Interviewer: The target is a VOC domain-containing protein from Actinomycetota: MNDAPVATLKMVTLDCGDPGASATFWSALLGWTVVHAEKDYAMLQGPSSALGFGRVENYQRPGWPNTQGSKQFHFDLAVDDLDAATEAAVHLGAIVPDEQPGETWRVLLDPAGHPFCLTNAANWG

The starting binder is an antibody Fv: VH: QVQLVQSGAEVKKPGASVKVSCKASGYISKFTSFNWVRQATGQGLEWMGWMLLDLGSTGYAQKFQGRVTMTRNTSISTAYMELSSLRSEDTAVYYCARYVVIKSGDGYTQSIVWGQGTTVTVSS VL: QSVLTQPPSVSAAPGQKVTISCSGSSSDLERGVFYWYQQLPGTAPKLLIYSFSYRASGIPDRFSGSKSGTSATLGITGLQTGDEADYYCGTVFVSSNIYVVFGGGTKLTVL

Structure prediction before any mutation:
Amino acid sequence: MNDAPVATLKMVTLDCGDPGASATFWSALLGWTVVHAEKDYAMLQGPSSALGFGRVENYQRPGWPNTQGSKQFHFDLAVDDLDAATEAAVHLGAIVPDEQPGETWRVLLDPAGHPFCLTNAANWG
Amino acid sequence: QVQLVQSGAEVKKPGASVKVSCKASGYISKFTSFNWVRQATGQGLEWMGWMLLDLGSTGYAQKFQGRVTMTRNTSISTAYMELSSLRSEDTAVYYCARYVVIKSGDGYTQSIVWGQGTTVTVSS
Amino acid sequence: QSVLTQPPSVSAAPGQKVTISCSGSSSDLERGVFYWYQQLPGTAPKLLIYSFSYRASGIPDRFSGSKSGTSATLGITGLQTGDEADYYCGTVFVSSNIYVVFGGGTKLTVL
Repeated sequence: MNDAPVATLKMVTLDCGDPGASATFWSALLGWTVVHAEKDYAMLQGPSSALGFGRVENYQRPGWPNTQGSKQFHFDLAVDDLDAATEAAVHLGAIVPDEQPGETWRVLLDPAGHPFCLTNAANWG
Repeated sequence: QVQLVQSGAEVKKPGASVKVSCKASGYISKFTSFNWVRQATGQGLEWMGWMLLDLGSTGYAQKFQGRVTMTRNTSISTAYMELSSLRSEDTAVYYCARYVVIKSGDGYTQSIVWGQGTTVTVSS
Repeated sequence: QSVLTQPPSVSAAPGQKVTISCSGSSSDLERGVFYWYQQLPGTAPKLLIYSFSYRASGIPDRFSGSKSGTSATLGITGLQTGDEADYYCGTVFVSSNIYVVFGGGTKLTVL
């Protein structure tokens, strides 16, 4: 029996102040191709999904730690070597905040201030 | 504020090794790495690699693989860079540097703190 | 072999504007993430711009960075005599490893 889904997830879009800078960072980190880049919008195409970056007038960064409850979700990224991946991300423009809630994963902030996590690929089973 | 203080100038002969230290003062996050960059007189900057203070993880630039070793002593917040088999072309000022994360209100920014530099002269 | 190209020198009068370009010798370097550093005479370098356009902490807004086609550009407006320095671009490219490459530098003279 073929049960087609009602919808297919195609893209996640991040708000930012500078779509080109955000797209360049994520393209370098994930190895995804920049397929669209304009002042107000940019897009990466990955193997099975896309990332979009939409400019917001007077953009305000999310807080970290999330004490105001404003952040509802984030990316979790698998890496082979947590320390080397953290160092690469920092060289690409990420920030490592001092507040780290766990020991087997690492929170970073992208250039637009969005938190994301790096976790060893082995921890995904 | 984080400050980086490096060891003093060194004069070495070809074939010797040099070990430069970089001591950090102030608060240091365990996820902060030390980076090493050198600059020959009148020349540009050349990245040598990084070392993560807490775990000792390293990544070396390809040019220096096999000649550079980066180590640390976490109890005194000090990073070391040792360069072996020195040649006259290794004459340079050697810098250590670290990213500094600054939170002001709701925003995070970063900068880089550099040590004052260590002059290494290789001559016969 | 991998080279970042900058003009060797630029000059302008106090109060004016300059731009400094930086481009890589290969497509991998040109797609890297670009940084800008200032080095005043006799001092360590100082980070101005990270990730193309973000100013480092404490850097005034008369310093700006942007991506222009396949190259990075540093802009300095309202030139001051204290801006006379060497300016370096750097790029980070990540594949199986981290590659950090600096340009040869641009000497800015404020006349």

How does it sit on the target?

Designer: Every structure and binding effect here is inferred by computation, not observed. Numbering runs sequentially along each chain. VH meets a target helix: VH L52 and S57 at D83, VH W50 against A84 and E87, and VH S33 and N35 hydrogen-bonding to E87, with N35 also bonding to H91. CDR-H3 covers the loop around target I95 and reaches target W64. VL Y35 bonds to the backbone at the helix's end, while CDR-L2 lies over target D18, A21, T24 and P111.

Interviewer: Does VL Y54N leave binding intact?

Designer: Yes, predicted binding is essentially untouched. The tyrosine in CDR-L2 rests on target A21 and P111, whereas asparagine finds no lasting partner. VH Y27 picks up target D98 elsewhere. The ring seems dispensable, and the start remains the current lead.

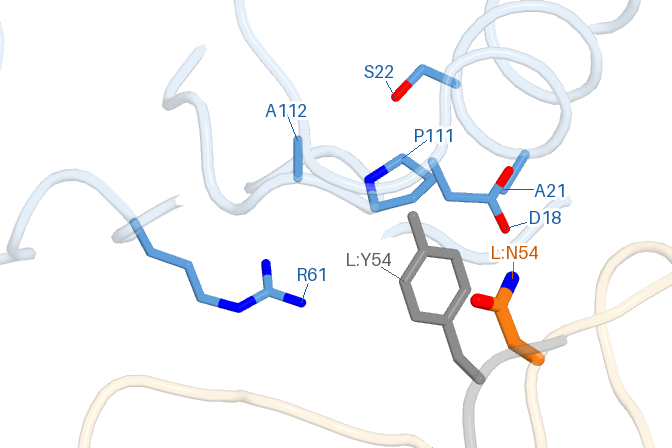
VL Y54N near target A21 and P111, with the old side chain gray, the new one orange and target residues blue. In every panel, a dashed line is a polar contact in that particular model; only those that persist from model to model count as bonds in the text.

Interviewer: Should I expect VH N35Q/VL V92F to boost binding?

Designer: No, expect a steep decline. VH N35 bonds to target E87 and H91, and VL V92 in CDR-L3 touches H91 and L92. The variant has no reliable pose. Two larger side chains may crowd target H91, but neither can be blamed alone.

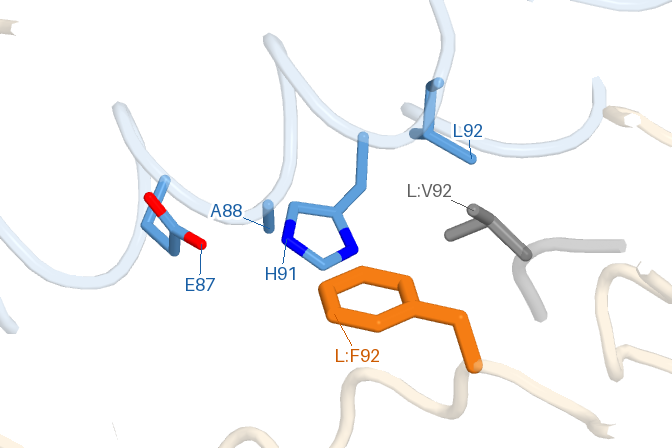
VL V92F near target E87, A88, H91 and L92.

Interviewer: Quick sanity check on VH S33K/VL Y50T: gain, loss, or wash?

Designer: A large predicted loss. VH S33 in CDR-H1 bonds to target E87, while framework VL Y50 grazes G93 and I95. Lysine might seem suited to a glutamate, but could be too long here. With two mutations and an uncertain placement, that is only a guess.

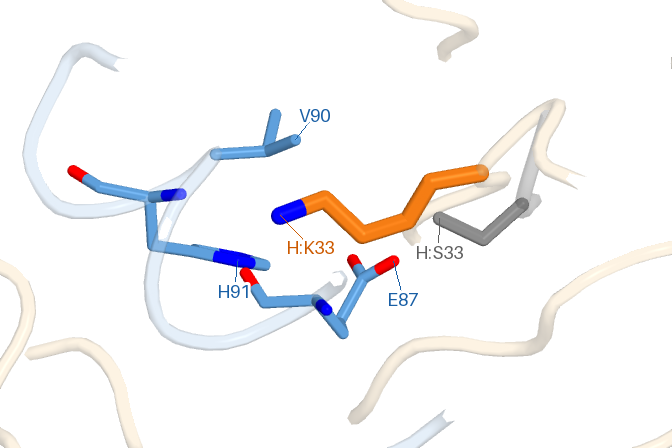
VH S33K, laid onto the earlier pose, near target E87, V90 and H91.

Interviewer: How do you rate VH L52I/S57V?

Designer: Harmful, most likely, in the prediction. Both CDR-H2 residues originally touch target D83, the serine also by a hydrogen bond. Valine lacks that hydroxyl, and isoleucine branches closer to the backbone than leucine. No trustworthy pose shows which matters.

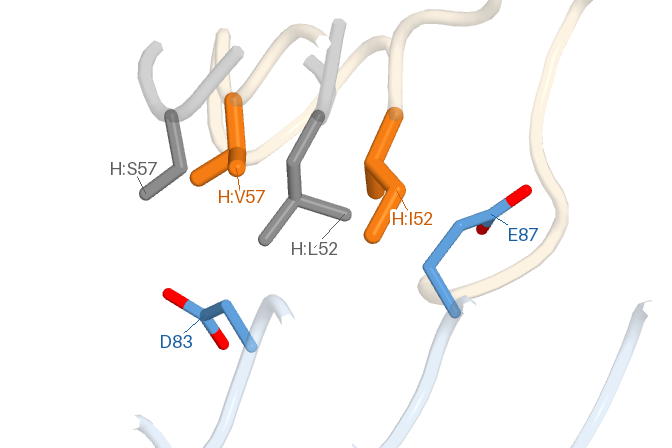
VH L52I/S57V near target D83 and E87.

Interviewer: I'm deciding whether to order VH Q110S. Does it bind better or worse than the current lead?

Designer: Neither, it is predicted to be about the same. Serine at this CDR-H3 position still touches target I95, so glutamine's length appears unnecessary. VH Y27 again picks up target D98.

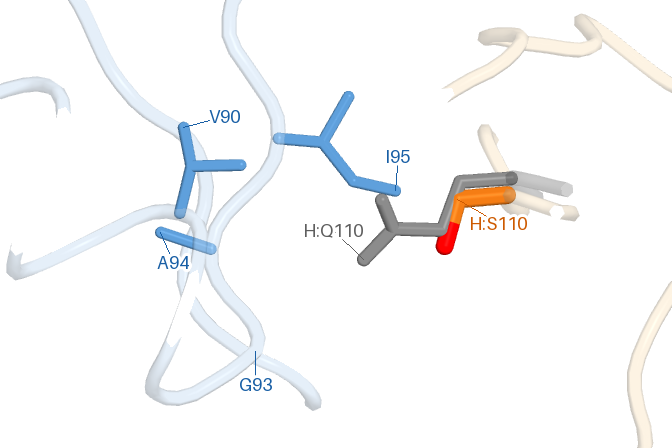
VH Q110S near target V90, G93, A94 and I95.

Interviewer: If we make VH W50V, do we lose affinity?

Designer: Yes, predicted affinity falls. This CDR-H2 tryptophan lies against target A84 and E87, and the valine variant cannot be placed with confidence. A broad ring probably covers helix surface that valine cannot span.

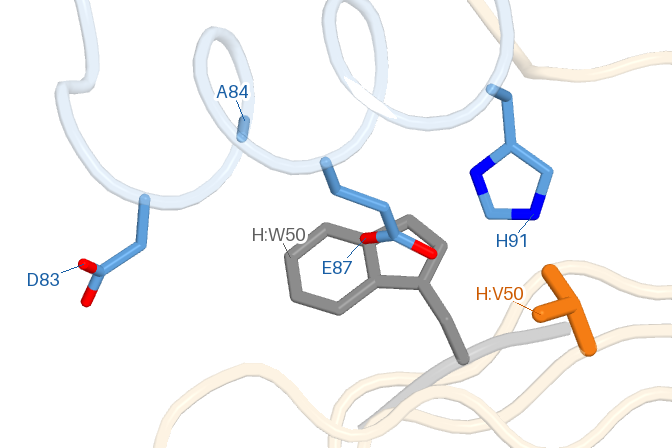
VH W50V near target D83, A84, E87 and H91.

Interviewer: Does VH W50A/K103M leave binding intact?

Designer: No, it severely impairs modelled binding, leaving no dependable pose. Alanine removes the same ring, and methionine removes a CDR-H3 charge that skims target W64 and P65. The result fits a need for tryptophan, although the lysine's share is unknown.

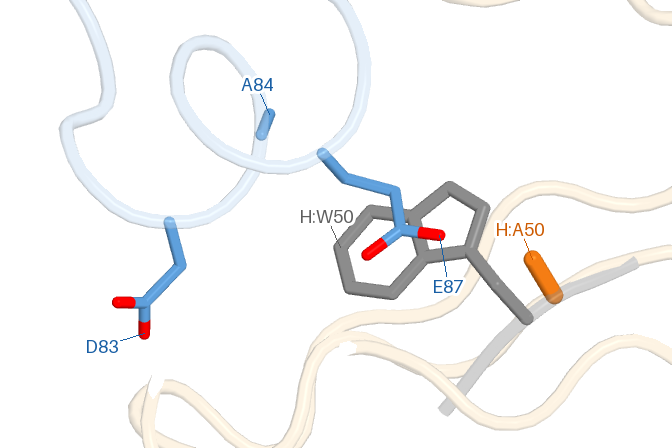
VH W50A, laid onto the earlier pose, near target D83, A84 and E87.

Interviewer: Should I expect VH L55S to boost binding?

Designer: Yes, a boost is predicted. Leucine in CDR-H2 only brushes target D83, whereas serine hydrogen-bonds to it. A hydroxyl plausibly suits a carboxylate better than a hydrocarbon does. VH Y27 also meets target D98, though it does so in neutral trials too. This variant becomes the current lead.

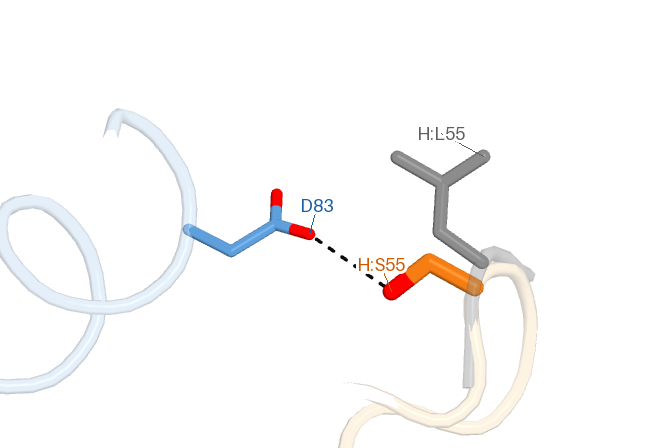
VH L55S near target D83.

Interviewer: On that background, is VH S57V a gain, loss, or wash?

Designer: A predicted wash. Valine gives up serine's bond and packing with target D83, and VH S55 loses its bond too. New CDR-L2 contacts with target A21, R61 and P111 may compensate. Those bonds to D83 therefore don't look indispensable, but VH S57 stays.

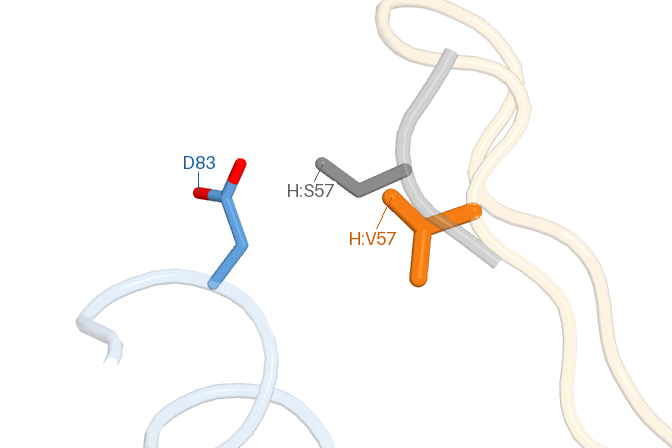
VH S57V near target D83.

Interviewer: Rate VL I98D for its effect on binding.

Designer: Most likely harmful, as modelled. Isoleucine in CDR-L3 nestles against target E87, A88 and H91. Aspartate holds none of them, and E87 may repel its charge. VL Y99 gains target A88, but VL Y35 loses its bond to the target V90 backbone.

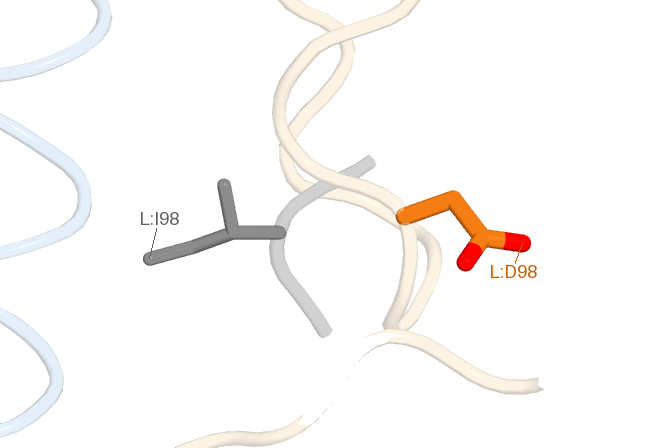
VL I98D, with the old binder laid onto the new pose and no target residue close enough to draw.

Interviewer: Before I order VH V101A, does it bind better or worse than the current lead?

Designer: Better; predicted binding improves. Valine presses on target I95, while alanine scarcely reaches I95, V96 and P97. The gains lie elsewhere in CDR-H3: VH K103 forms a salt bridge with target E99, VH D106 pairs backbones with target W64, and VH Y108 bonds to the target D98 backbone. The smaller residue may let the loop settle. It joins VH L55S in the current lead.

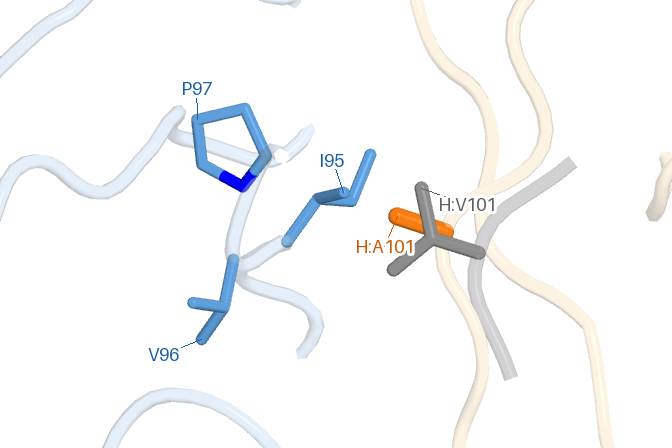
VH V101A near target I95, V96 and P97.

Interviewer: If we make VH S33N, do we lose affinity?

Designer: No, computed affinity is kept. Asparagine retains the hydrogen bond to target E87 and also leans against it, suggesting that a compact polar residue suffices. VL gains packing with target T24 and D18 but loses a bond from VL Y50 to target R61. Serine stays.

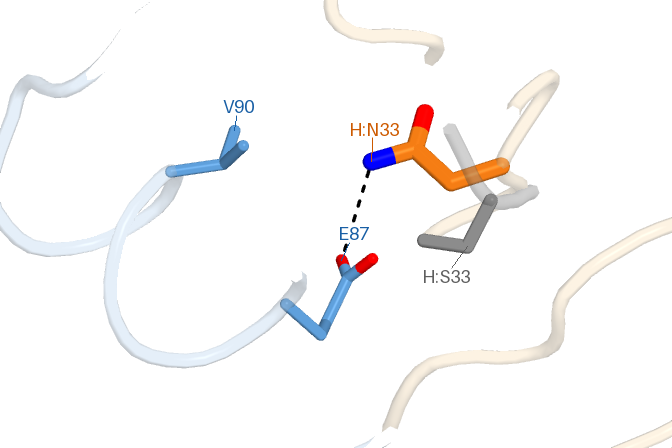
VH S33N near target E87 and V90.

Interviewer: Does VH L52V leave binding intact?

Designer: Yes, it is essentially untouched in the prediction. Valine meets target D83 just as leucine does, so the shorter side chain appears sufficient. The current lead is unchanged.

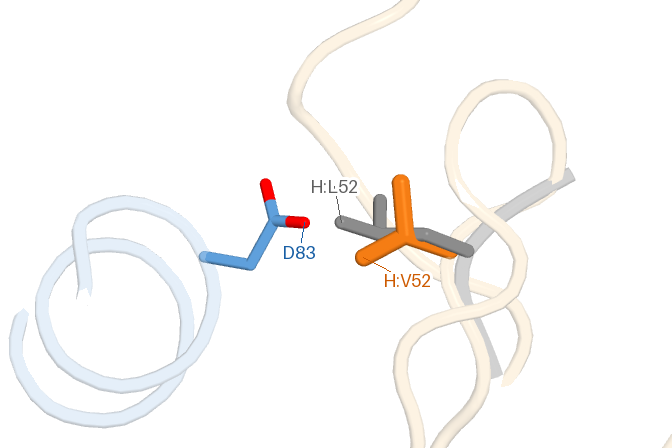
VH L52V near target D83.

Interviewer: Should I expect a boost from VH A101F/VL Y54T?

Designer: No, expect no change. Phenylalanine sits against target V90, I95 and V96, where alanine makes little contact, while threonine loosens tyrosine's hold on target P111. Packing with target G93 and T24 is added, but VH Y108 loses target W64 and D98, and VH T109 loses R61. These shifts may cancel, and neither mutation is kept.

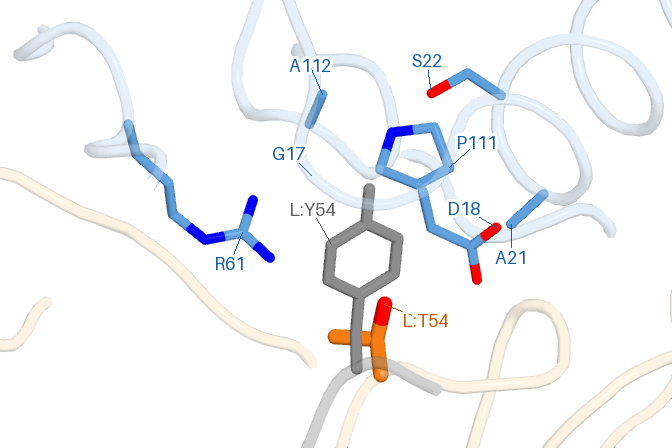
VL Y54T near target D18, A21, R61 and P111.

Interviewer: Quick check on VL Y50F: gain, loss, or wash?

Designer: A wash, as computed. Without its hydroxyl, the ring trades the bond to target R61 for contact with P111. VL Y54 gains target D18, while CDR-H3 sheds contacts with target I95 and R61. It looks like an even exchange, and tyrosine stays.

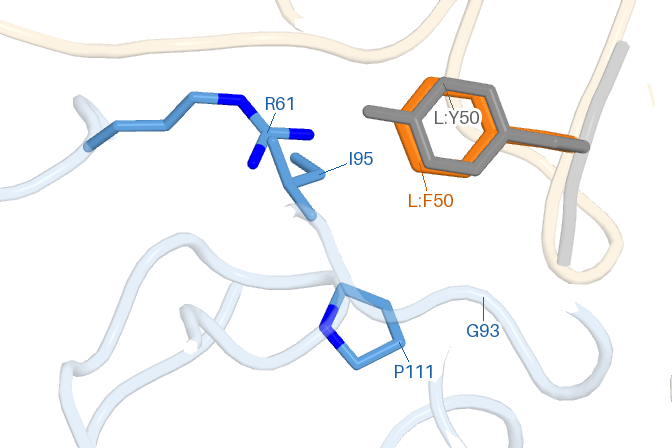
VL Y50F near target R61, G93, I95 and P111.

Interviewer: How do you rate VH Y99F/VL F52I?

Designer: Beneficial, most likely, by prediction. VH F99 in CDR-H3 keeps target V90 and H91, and VL I52 in CDR-L2 keeps A21 and T24, so their own contacts don't explain it. VL S51 gains a hydrogen bond to the target L92 backbone, and VL Y54 gains one to target S22. Slimmer side chains may let CDR-L2 seat better, though neither earns separate credit. Both enter the current lead.

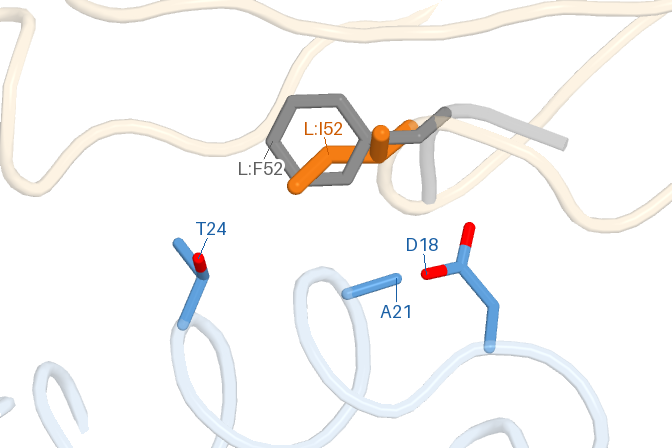
VL F52I near target D18, A21 and T24.

Interviewer: I'm considering ordering VH L52F/VL V33I. Better or worse?

Designer: Neither, expected binding is about the same. Phenylalanine extends leucine's contact with target D83 to T86 and E87. In CDR-L1, isoleucine adds target T24 and F25 to valine's L92. VH F31 loses target V96, and the wider contact brings no evident benefit, so the pair is not kept.

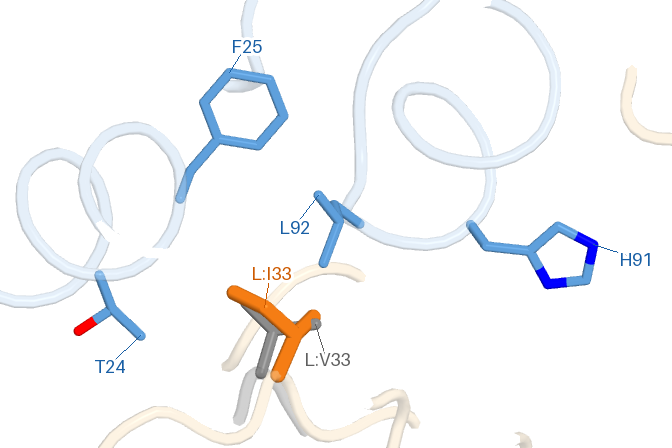
VL V33I near target T24, F25, H91 and L92.

Interviewer: Which design ranks best overall?

Designer: The one carrying VH L55S/V101A/Y99F and VL F52I. It is predicted to bind far better than the start, with a confidently modelled interface: VH: QVQLVQSGAEVKKPGASVKVSCKASGYISKFTSFNWVRQATGQGLEWMGWMLLDSGSTGYAQKFQGRVTMTRNTSISTAYMELSSLRSEDTAVYYCARFVAIKSGDGYTQSIVWGQGTTVTVSS VL: QSVLTQPPSVSAAPGQKVTISCSGSSSDLERGVFYWYQQLPGTAPKLLIYSISYRASGIPDRFSGSKSGTSATLGITGLQTGDEADYYCGTVFVSSNIYVVFGGGTKLTVL

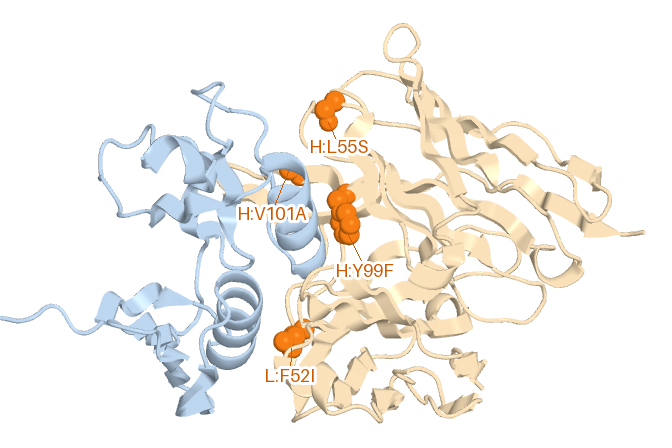
The whole final complex, with the target pale blue, the binder pale orange and side chains that differ from the start as orange spheres.

Interviewer: What does this target want from a binder?

Designer: Along the target helix from D83 to L92, the predictions favor a broad ring at VH 50, a hydrophobic side chain at VL 98, and compact hydrogen-bonding residues at VH 33 and 35 facing target E87 and H91. Serine is preferred to leucine at VH 55, beside target D83, and VL Y35 holds the backbone at the helix's end.

In CDR-H3, they favor alanine over valine at VH 101, with VH K103, D106 and Y108 engaging the target's loops. Small size is no strict rule there, since phenylalanine is tolerated in a paired trial. Nonpolar VH F99 and VL I52 are favored together. VH 110 and VL 50 and 54 allow some variation, as does VH 52.

They argue against shrinking VH W50 or placing an acid at VL 98. On weaker evidence from paired mutations, they also discourage lysine at VH 33, enlarging both VH 35 and VL 92, and combining VH I52 with V57.